Designing a minibinder against an archaeal DUF167 protein

The target is a DUF167 domain-containing protein from Candidatus Aenigmatarchaeota archaeon: MKVYFMFKPCKTDAAFEIVPQGKLDRKKLIKIILDEFGGKILTDADFLTLIDIGQAKISVSKNNKIMIRGIKEEEKAREVANRIMKHFLH

The starting binder has 87 residues: SLIEALKRFVKRVEKLIERVSKILGKDWTVSIDANFIEDEELDEIGLDVDIEYENDKGNRIEIRIQFRARKGKPPTVKMKVTVDVNN

The predicted pose of the binder on its target:
Amino acid sequence: MKVYFMFKPCKTDAAFEIVPQGKLDRKKLIKIILDEFGGKILTDADFLTLIDIGQAKISVSKNNKIMIRGIKEEEKAREVANRIMKHFLH
Amino acid sequence: SLIEALKRFVKRVEKLIERVSKILGKDWTVSIDANFIEDEELDEIGLDVDIEYENDKGNRIEIRIQFRARKGKPPTVKMKVTVDVNN
Repeated sequence: MKVYFMFKPCKTDAAFEIVPQGKLDRKKLIKIILDEFGGKILTDADFLTLIDIGQAKISVSKNNKIMIRGIKEEEKAREVANRIMKHFLH
Repeated sequence: SLIEALKRFVKRVEKLIERVSKILGKDWTVSIDANFIEDEELDEIGLDVDIEYENDKGNRIEIRIQFRARKGKPPTVKMKVTVDVNN
């Protein structure tokens, strides 16, 4: 599986985007995030699931756009992304 | 709380999408993008929602909604609608 990572640093906060190649099972994605990091679903709607994992907030949009917010270091954000996306390797 | 205000806003967006989709009908498809925003210094959270409708003739309707909530203040919502019609 190929995983494209887009990094969107901004002046007031840190945000990183995971752009997967292909469509992911959203229910499986949310379960993996909760299993890997623990945490709490803050809101869950058709167009957005927002999960607080303590060190960051992860959002999943309807188009499987995955955002990691609250981690400033790129290497740490990439590690979070890799822990999630390894479950989709085949 | 700020998260409860966000939950209420998210519900209202869902209702908006449902209503607009019923008005436009089955020939239109919807694409939704949402971006969560947090500013810890200001105790502020937000959600930017971009809703795009397109039909098979290339007509497009874009609804951009900005939600912001700070501790101790009522939430704000800003909306912009753009329509692009092909003849």

The binder's first helix and first two strands meet a target surface where hydrophobic Phe47, Leu48 and Leu50 lie near positively charged Lys57, Lys65 and Arg69. All structures are predicted, and each outcome reflects a computed assessment of the interface, not a measurement. Mutations are made in the running best, initially the starting binder, and residues are the binder's unless assigned to the target.

What does Ala34→Arg + Val49→Ile do, given that Ala34 rests against target Phe47 and Val49 grazes it? The variant greatly underperforms the start in silico and has no reliable pose. A long, charged arginine may fit poorly beside the aromatic ring, though neither mutation is tested alone.

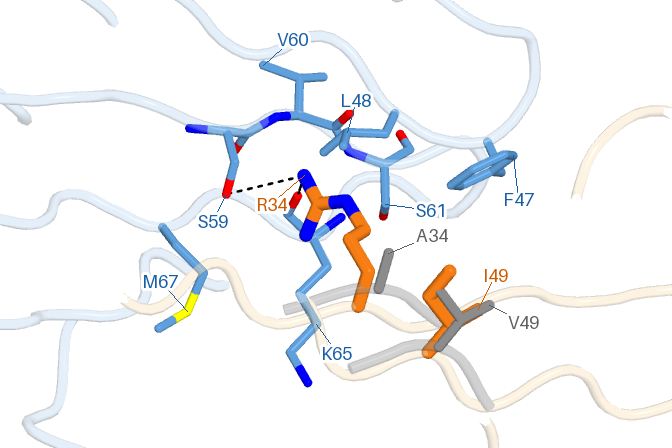
Ala34→Arg + Val49→Ile near target Phe47, Leu48 and Ser61, with old side chains gray, new ones orange and target residues blue. The close-ups each come from a single predicted structure, whose polar contacts are dashed; the text follows the consensus of the predictions, so the two can differ.

How does Asp33→Ala + Ala34→Leu + Glu38→Arg + Leu47→Phe fare? Asp33 and Glu38 form salt bridges with target Lys65 and Lys57, while Ala34 and Leu47 touch target Phe47 and Leu48. In silico it underperforms badly, with no convincing placement. Removing both acidic partners of the target lysines plausibly contributes.

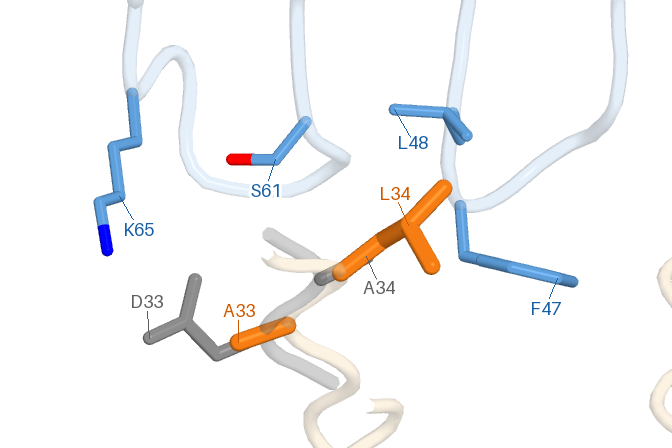
Ala34→Leu + Asp33→Ala overlaid on the earlier pose, with target Phe47 and Lys65.

What follows from Glu14→Phe + Ile32→Leu + Ile37→Tyr + Asp39→Ser? Glu14 hydrogen-bonds to the target's Asp46 backbone and, like Ile32, touches target Phe47; the other two make little contact. The variant underperforms by a wide margin in silico, and its pose is uncertain. One possible cause is that a phenylalanine side chain cannot supply that hydrogen bond.

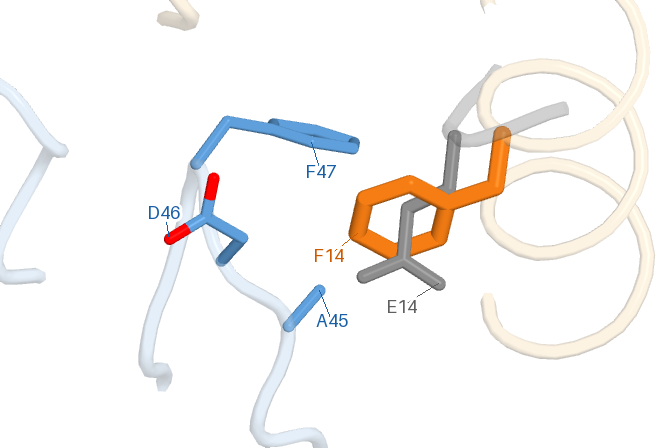
Glu14→Phe beside target Ala45, Asp46 and Phe47.

What about Val10→Tyr + Ile32→Asn + Ile37→Asp? Val10 and Ile32 lie against target Phe47, and Ile37 brushes target Asp13 and Arg69. This underperforms in silico, without a dependable pose. More polar side chains may disturb the hydrophobic surroundings of the target's ring.

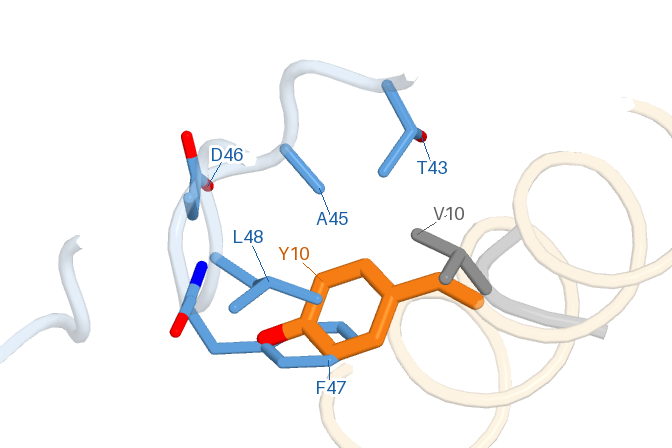
Val10→Tyr overlaid on the earlier pose, near target Thr43 and Phe47.

Where does Lys7→Phe + Val13→Phe + Glu14→Asp + Glu38→Gln lead? On the helix, Lys7 skims target Leu42, Val13 touches target Phe47 and Glu14 bonds to the target backbone; Glu38 pairs with target Lys57. The result underperforms severely in silico and cannot be placed reliably. Crowding, shorter reach and lost charge are all possible causes.

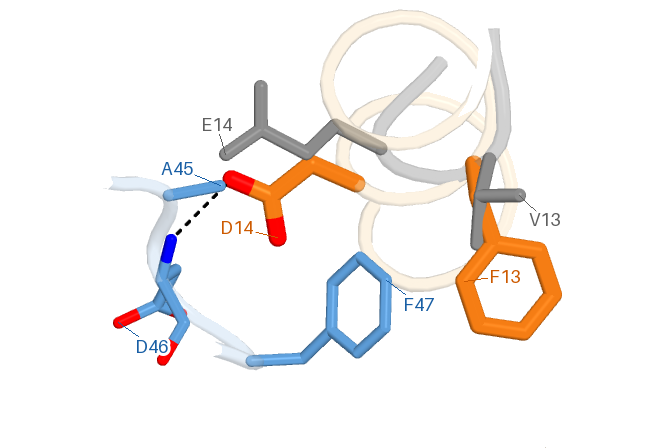
Glu14→Asp + Val13→Phe near target Ala45, Asp46 and Phe47.

What happens with Lys7→Gln + Arg12→Ala, where Lys7 only skims target Leu42 and Thr43, and Arg12 has no lasting contact? The pair outperforms the start in silico and becomes the running best. Gln7 hydrogen-bonds to the backbone of target Leu42, and Ile17 now meets target Phe47. The new bond may help seat the helix, although Ala12, a good helix former, could also contribute.

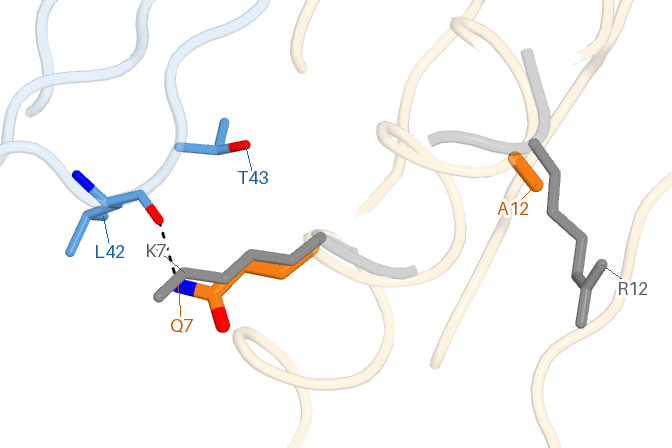
Lys7→Gln + Arg12→Ala, with target Leu42 and Thr43.

How does Gln7→Leu + Glu40→Ile compare, replacing that hydrogen-bonding glutamine and a loop residue with no steady partner? It underperforms in silico. Leu7 touches target Thr43 and Ile40 reaches target Gly70, but these nonpolar contacts may not repay the lost bond.

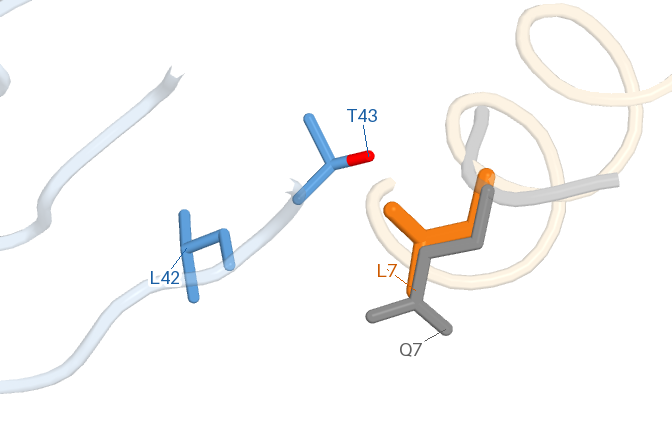
Gln7→Leu beside target Leu42 and Thr43.

What comes of Val30→Tyr + Ala34→Leu + Phe36→Tyr + Glu40→Val? Ala34 sits against target Phe47 and Leu48, and Phe36 against target Leu50, Lys57 and Arg69; the others lack stable contacts. In silico the variant underperforms heavily, leaving no trustworthy pose. Extra bulk at 34 or a hydroxyl at 36 may keep the first strand from settling.

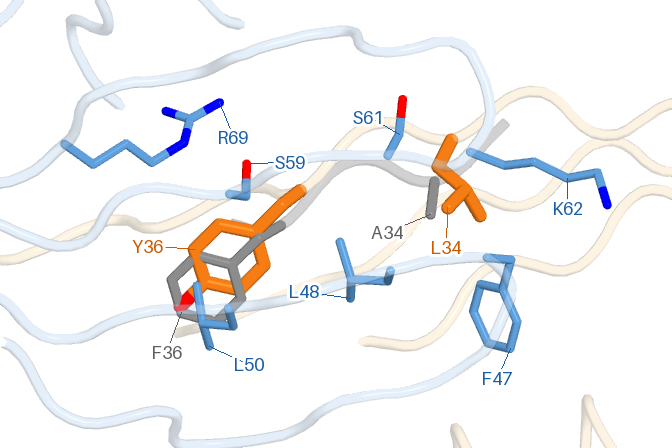
Phe36→Tyr + Ala34→Leu among target Phe47, Leu48, Leu50 and Arg69.

And Leu6→Tyr + Phe36→Ile, where Leu6 grazes target Leu50 and Phe36 lies against it? This too underperforms sharply in silico, with its placement unresolved. Branched isoleucine may be a poor substitute for a flat ring, but the larger Tyr6 could also interfere.

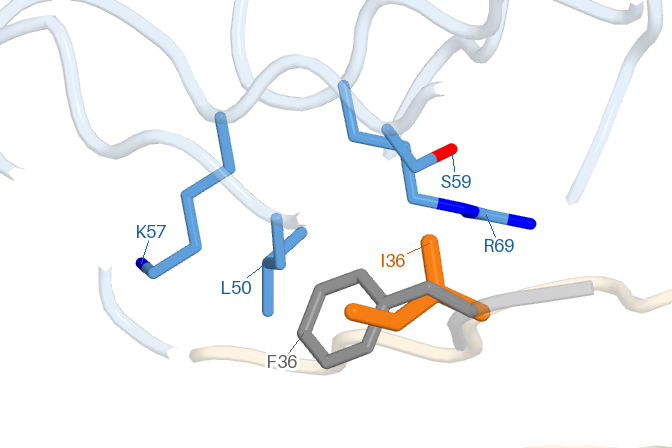
Phe36→Ile overlaid on the earlier pose, with target Leu50, Lys57 and Arg69.

What is the effect of Ile17→Val + Ala34→Tyr + Glu38→Arg? Ile17 and Ala34 both contact target Phe47, and Glu38 pairs with target Lys57. The variant greatly underperforms in silico and yields no credible complex. Tyrosine may be too large here, and arginine would be expected to repel the target lysine.

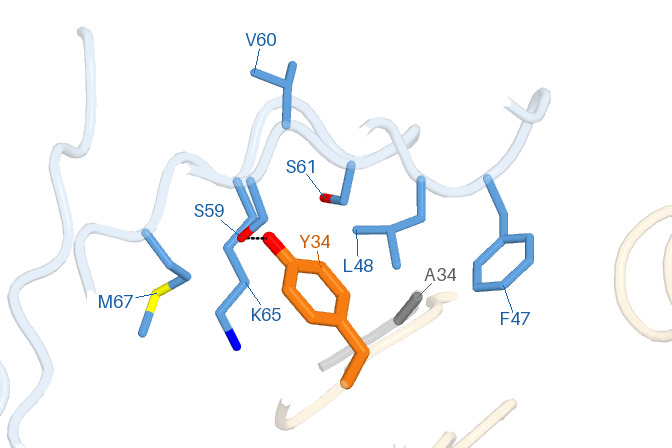
Ala34→Tyr near target Phe47, Leu48 and Ser61.

How does the binder respond to Gln7→Glu + Val13→Leu + Asp33→Trp + Ala34→Tyr? Gln7 bonds to target Leu42, Asp33 pairs with target Lys65, and Val13 and Ala34 touch target Phe47. It underperforms by far in silico, again without a reliable pose. Bulk at 34 is a recurring suspect, here mixed with changes to polar contacts.

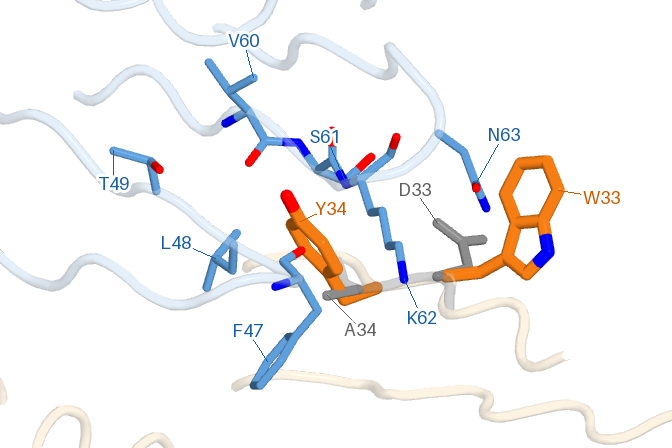
Ala34→Tyr + Asp33→Trp overlaid on the earlier pose, near target Phe47, Ser61 and Asn63.

What does Ile32→Leu + Glu44→Asp bring? Ile32 touches target Phe47 and makes a backbone hydrogen bond to target Asn63, while Glu44 has no steady partner. The variant underperforms in silico. Leu32 keeps both interactions and adds contact with target Lys62, so the contacts do not explain the decline.

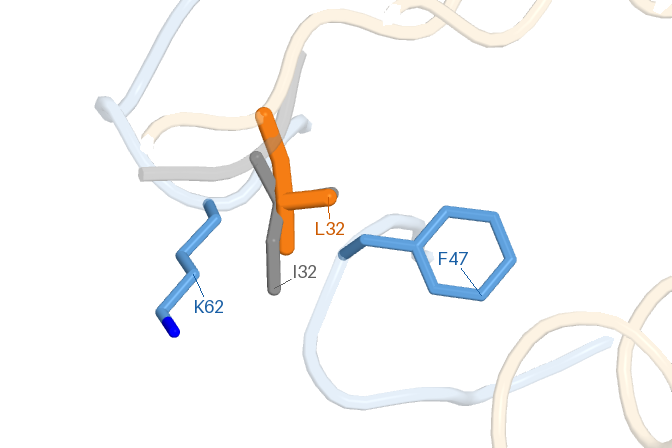
Ile32→Leu with target Phe47 and Lys62.

How does Ser31→Asp + Ala34→Pro + Asp84→Gly turn out? Ser31 just reaches target Asn63, Ala34 meets target Phe47 and Leu48, and Asp84 makes no lasting contact. In silico it outperforms the running best and replaces it. Asp31 hydrogen-bonds to target Asn63, Pro34 adds target Ser61 to alanine's contacts, and Val49 settles against target Phe47. Compact proline may fill a space too tight for longer side chains, though the gain cannot be assigned to it alone.

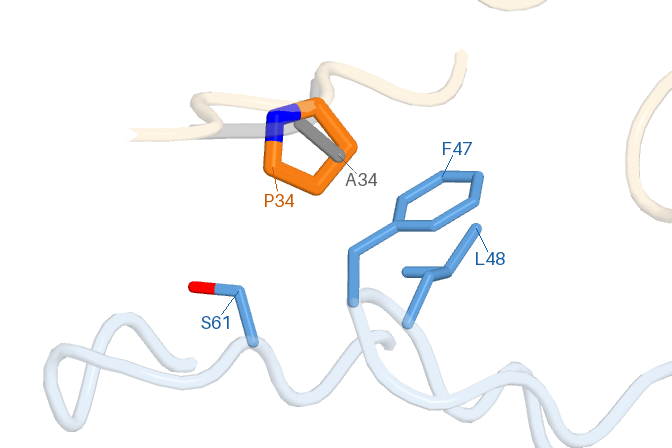
Ala34→Pro with target Phe47, Leu48 and Ser61.

What of Leu2→Met + Ile32→Thr + Asn35→Leu + Glu41→Lys? Ile32 rests on target Phe47, Asn35 brushes target Met67 and Arg69, and the others have no stable contacts. The variant outperforms the running best in silico and is carried forward. Thr32 and Leu35 touch what their predecessors did, while Ile3 loses contact with target Leu42, which leaves the gain unexplained.

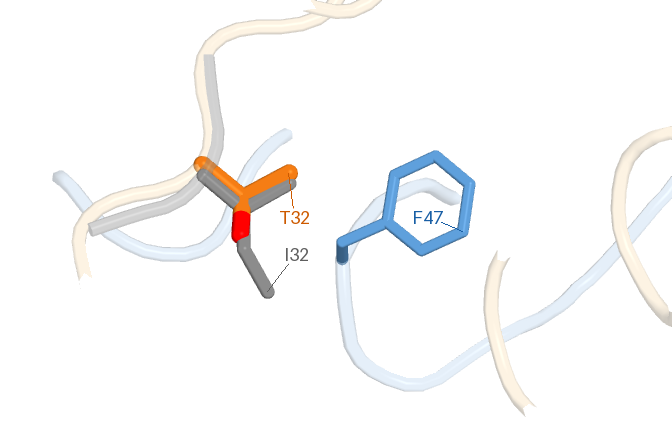
Ile32→Thr beside target Phe47.

What results from Leu6→Phe + Asp33→Pro + Val49→His? Leu6 grazes target Leu50, Asp33 pairs with target Lys65, and Val49 touches target Phe47. It underperforms steeply in silico. Phe6 gains contact with target Thr43 and Leu50, and His49 stays on target Phe47, but Pro33 cannot keep the salt bridge. Packing also shifts, with Thr32 leaving target Phe47 and Leu47 leaving target Leu48. Lost charge pairing or a distorted strand may outweigh the additions.

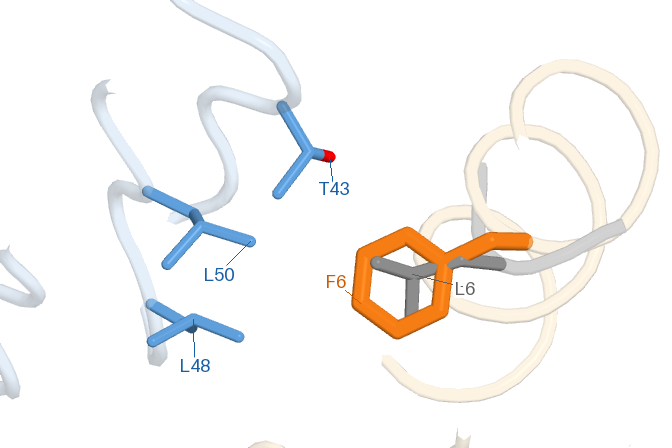
Leu6→Phe near target Thr43, Leu48 and Leu50.

How does Thr32→Tyr + Pro34→Met + Phe36→Leu perform? These residues line one face of the first strand, spanning target Phe47, Leu48, Leu50 and Arg69. In silico the variant underperforms drastically, and its pose is undetermined. Larger residues at 32 and 34 probably crowd this face, while position 36 loses its ring.

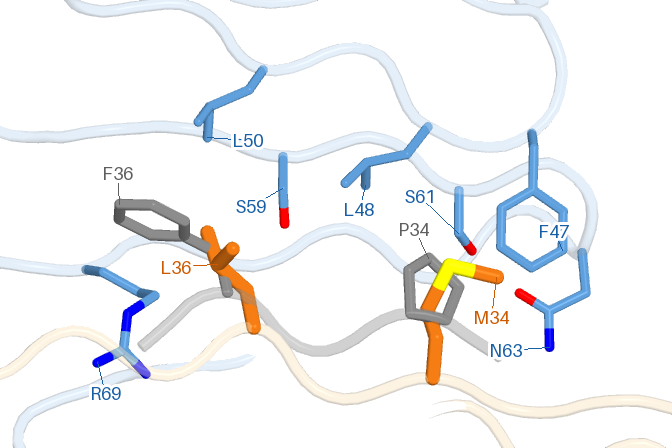
Pro34→Met + Phe36→Leu among target Phe47, Leu48, Leu50 and Arg69.

What does Gln7→Leu + Val10→Gln + Glu14→Ser + Leu47→Val produce? Gln7 and Glu14 bond to the target backbone, while Val10 and Leu47 touch target Phe47 and Leu48. The variant strongly underperforms in silico, with no dependable placement. The helix may lose its polar anchors just as the hydrophobic packing thins.

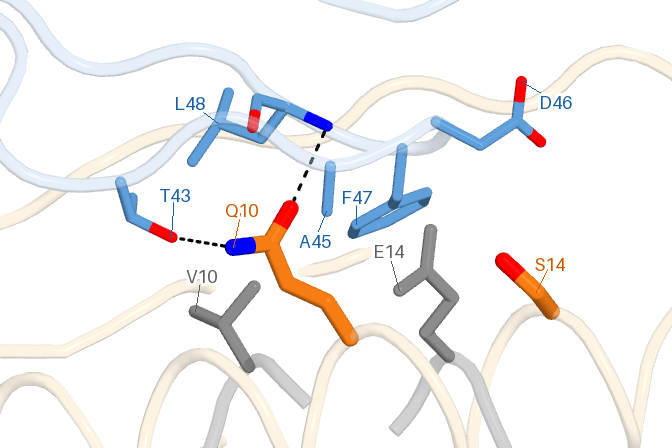
Val10→Gln + Glu14→Ser near target Ala45, Asp46 and Phe47.

The overall best carries Leu2→Met + Lys7→Gln + Arg12→Ala + Ser31→Asp + Ile32→Thr + Ala34→Pro + Asn35→Leu + Glu41→Lys + Asp84→Gly. It far outperforms the start in silico and has a confidently predicted interface: SMIEALQRFVKAVEKLIERVSKILGKDWTVDTDPLFIEDEKLDEIGLDVDIEYENDKGNRIEIRIQFRARKGKPPTVKMKVTVGVNN

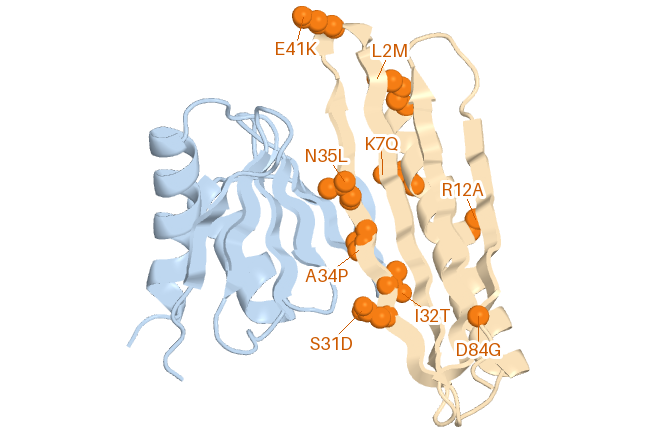
The final complex, with the target pale blue, the binder pale orange and side chains that differ from the start as orange spheres.

The predictions favor a binder that surrounds target Phe47 with compact side chains: Val10, Val13, Thr32, Pro34 and Val49. Position 34 appears to suit proline or alanine, and position 32 a beta-branched residue such as threonine or isoleucine. Nearby, Leu47 covers target Leu48, and Phe36 lies against target Leu50, Lys57 and Arg69, with a backbone hydrogen bond to that arginine.

Around this core, the favored designs keep acidic Asp33 and Glu38 opposite target Lys65 and Lys57. Gln7 and Glu14 supply hydrogen bonds to the target backbone, and Asp31 one to target Asn63. The predictions argue against large residues at 34, replacing Phe36, removing the salt bridges and trading hydrogen bonds for nonpolar bulk. Because every variant combines mutations, these preferences are inferences about individual positions.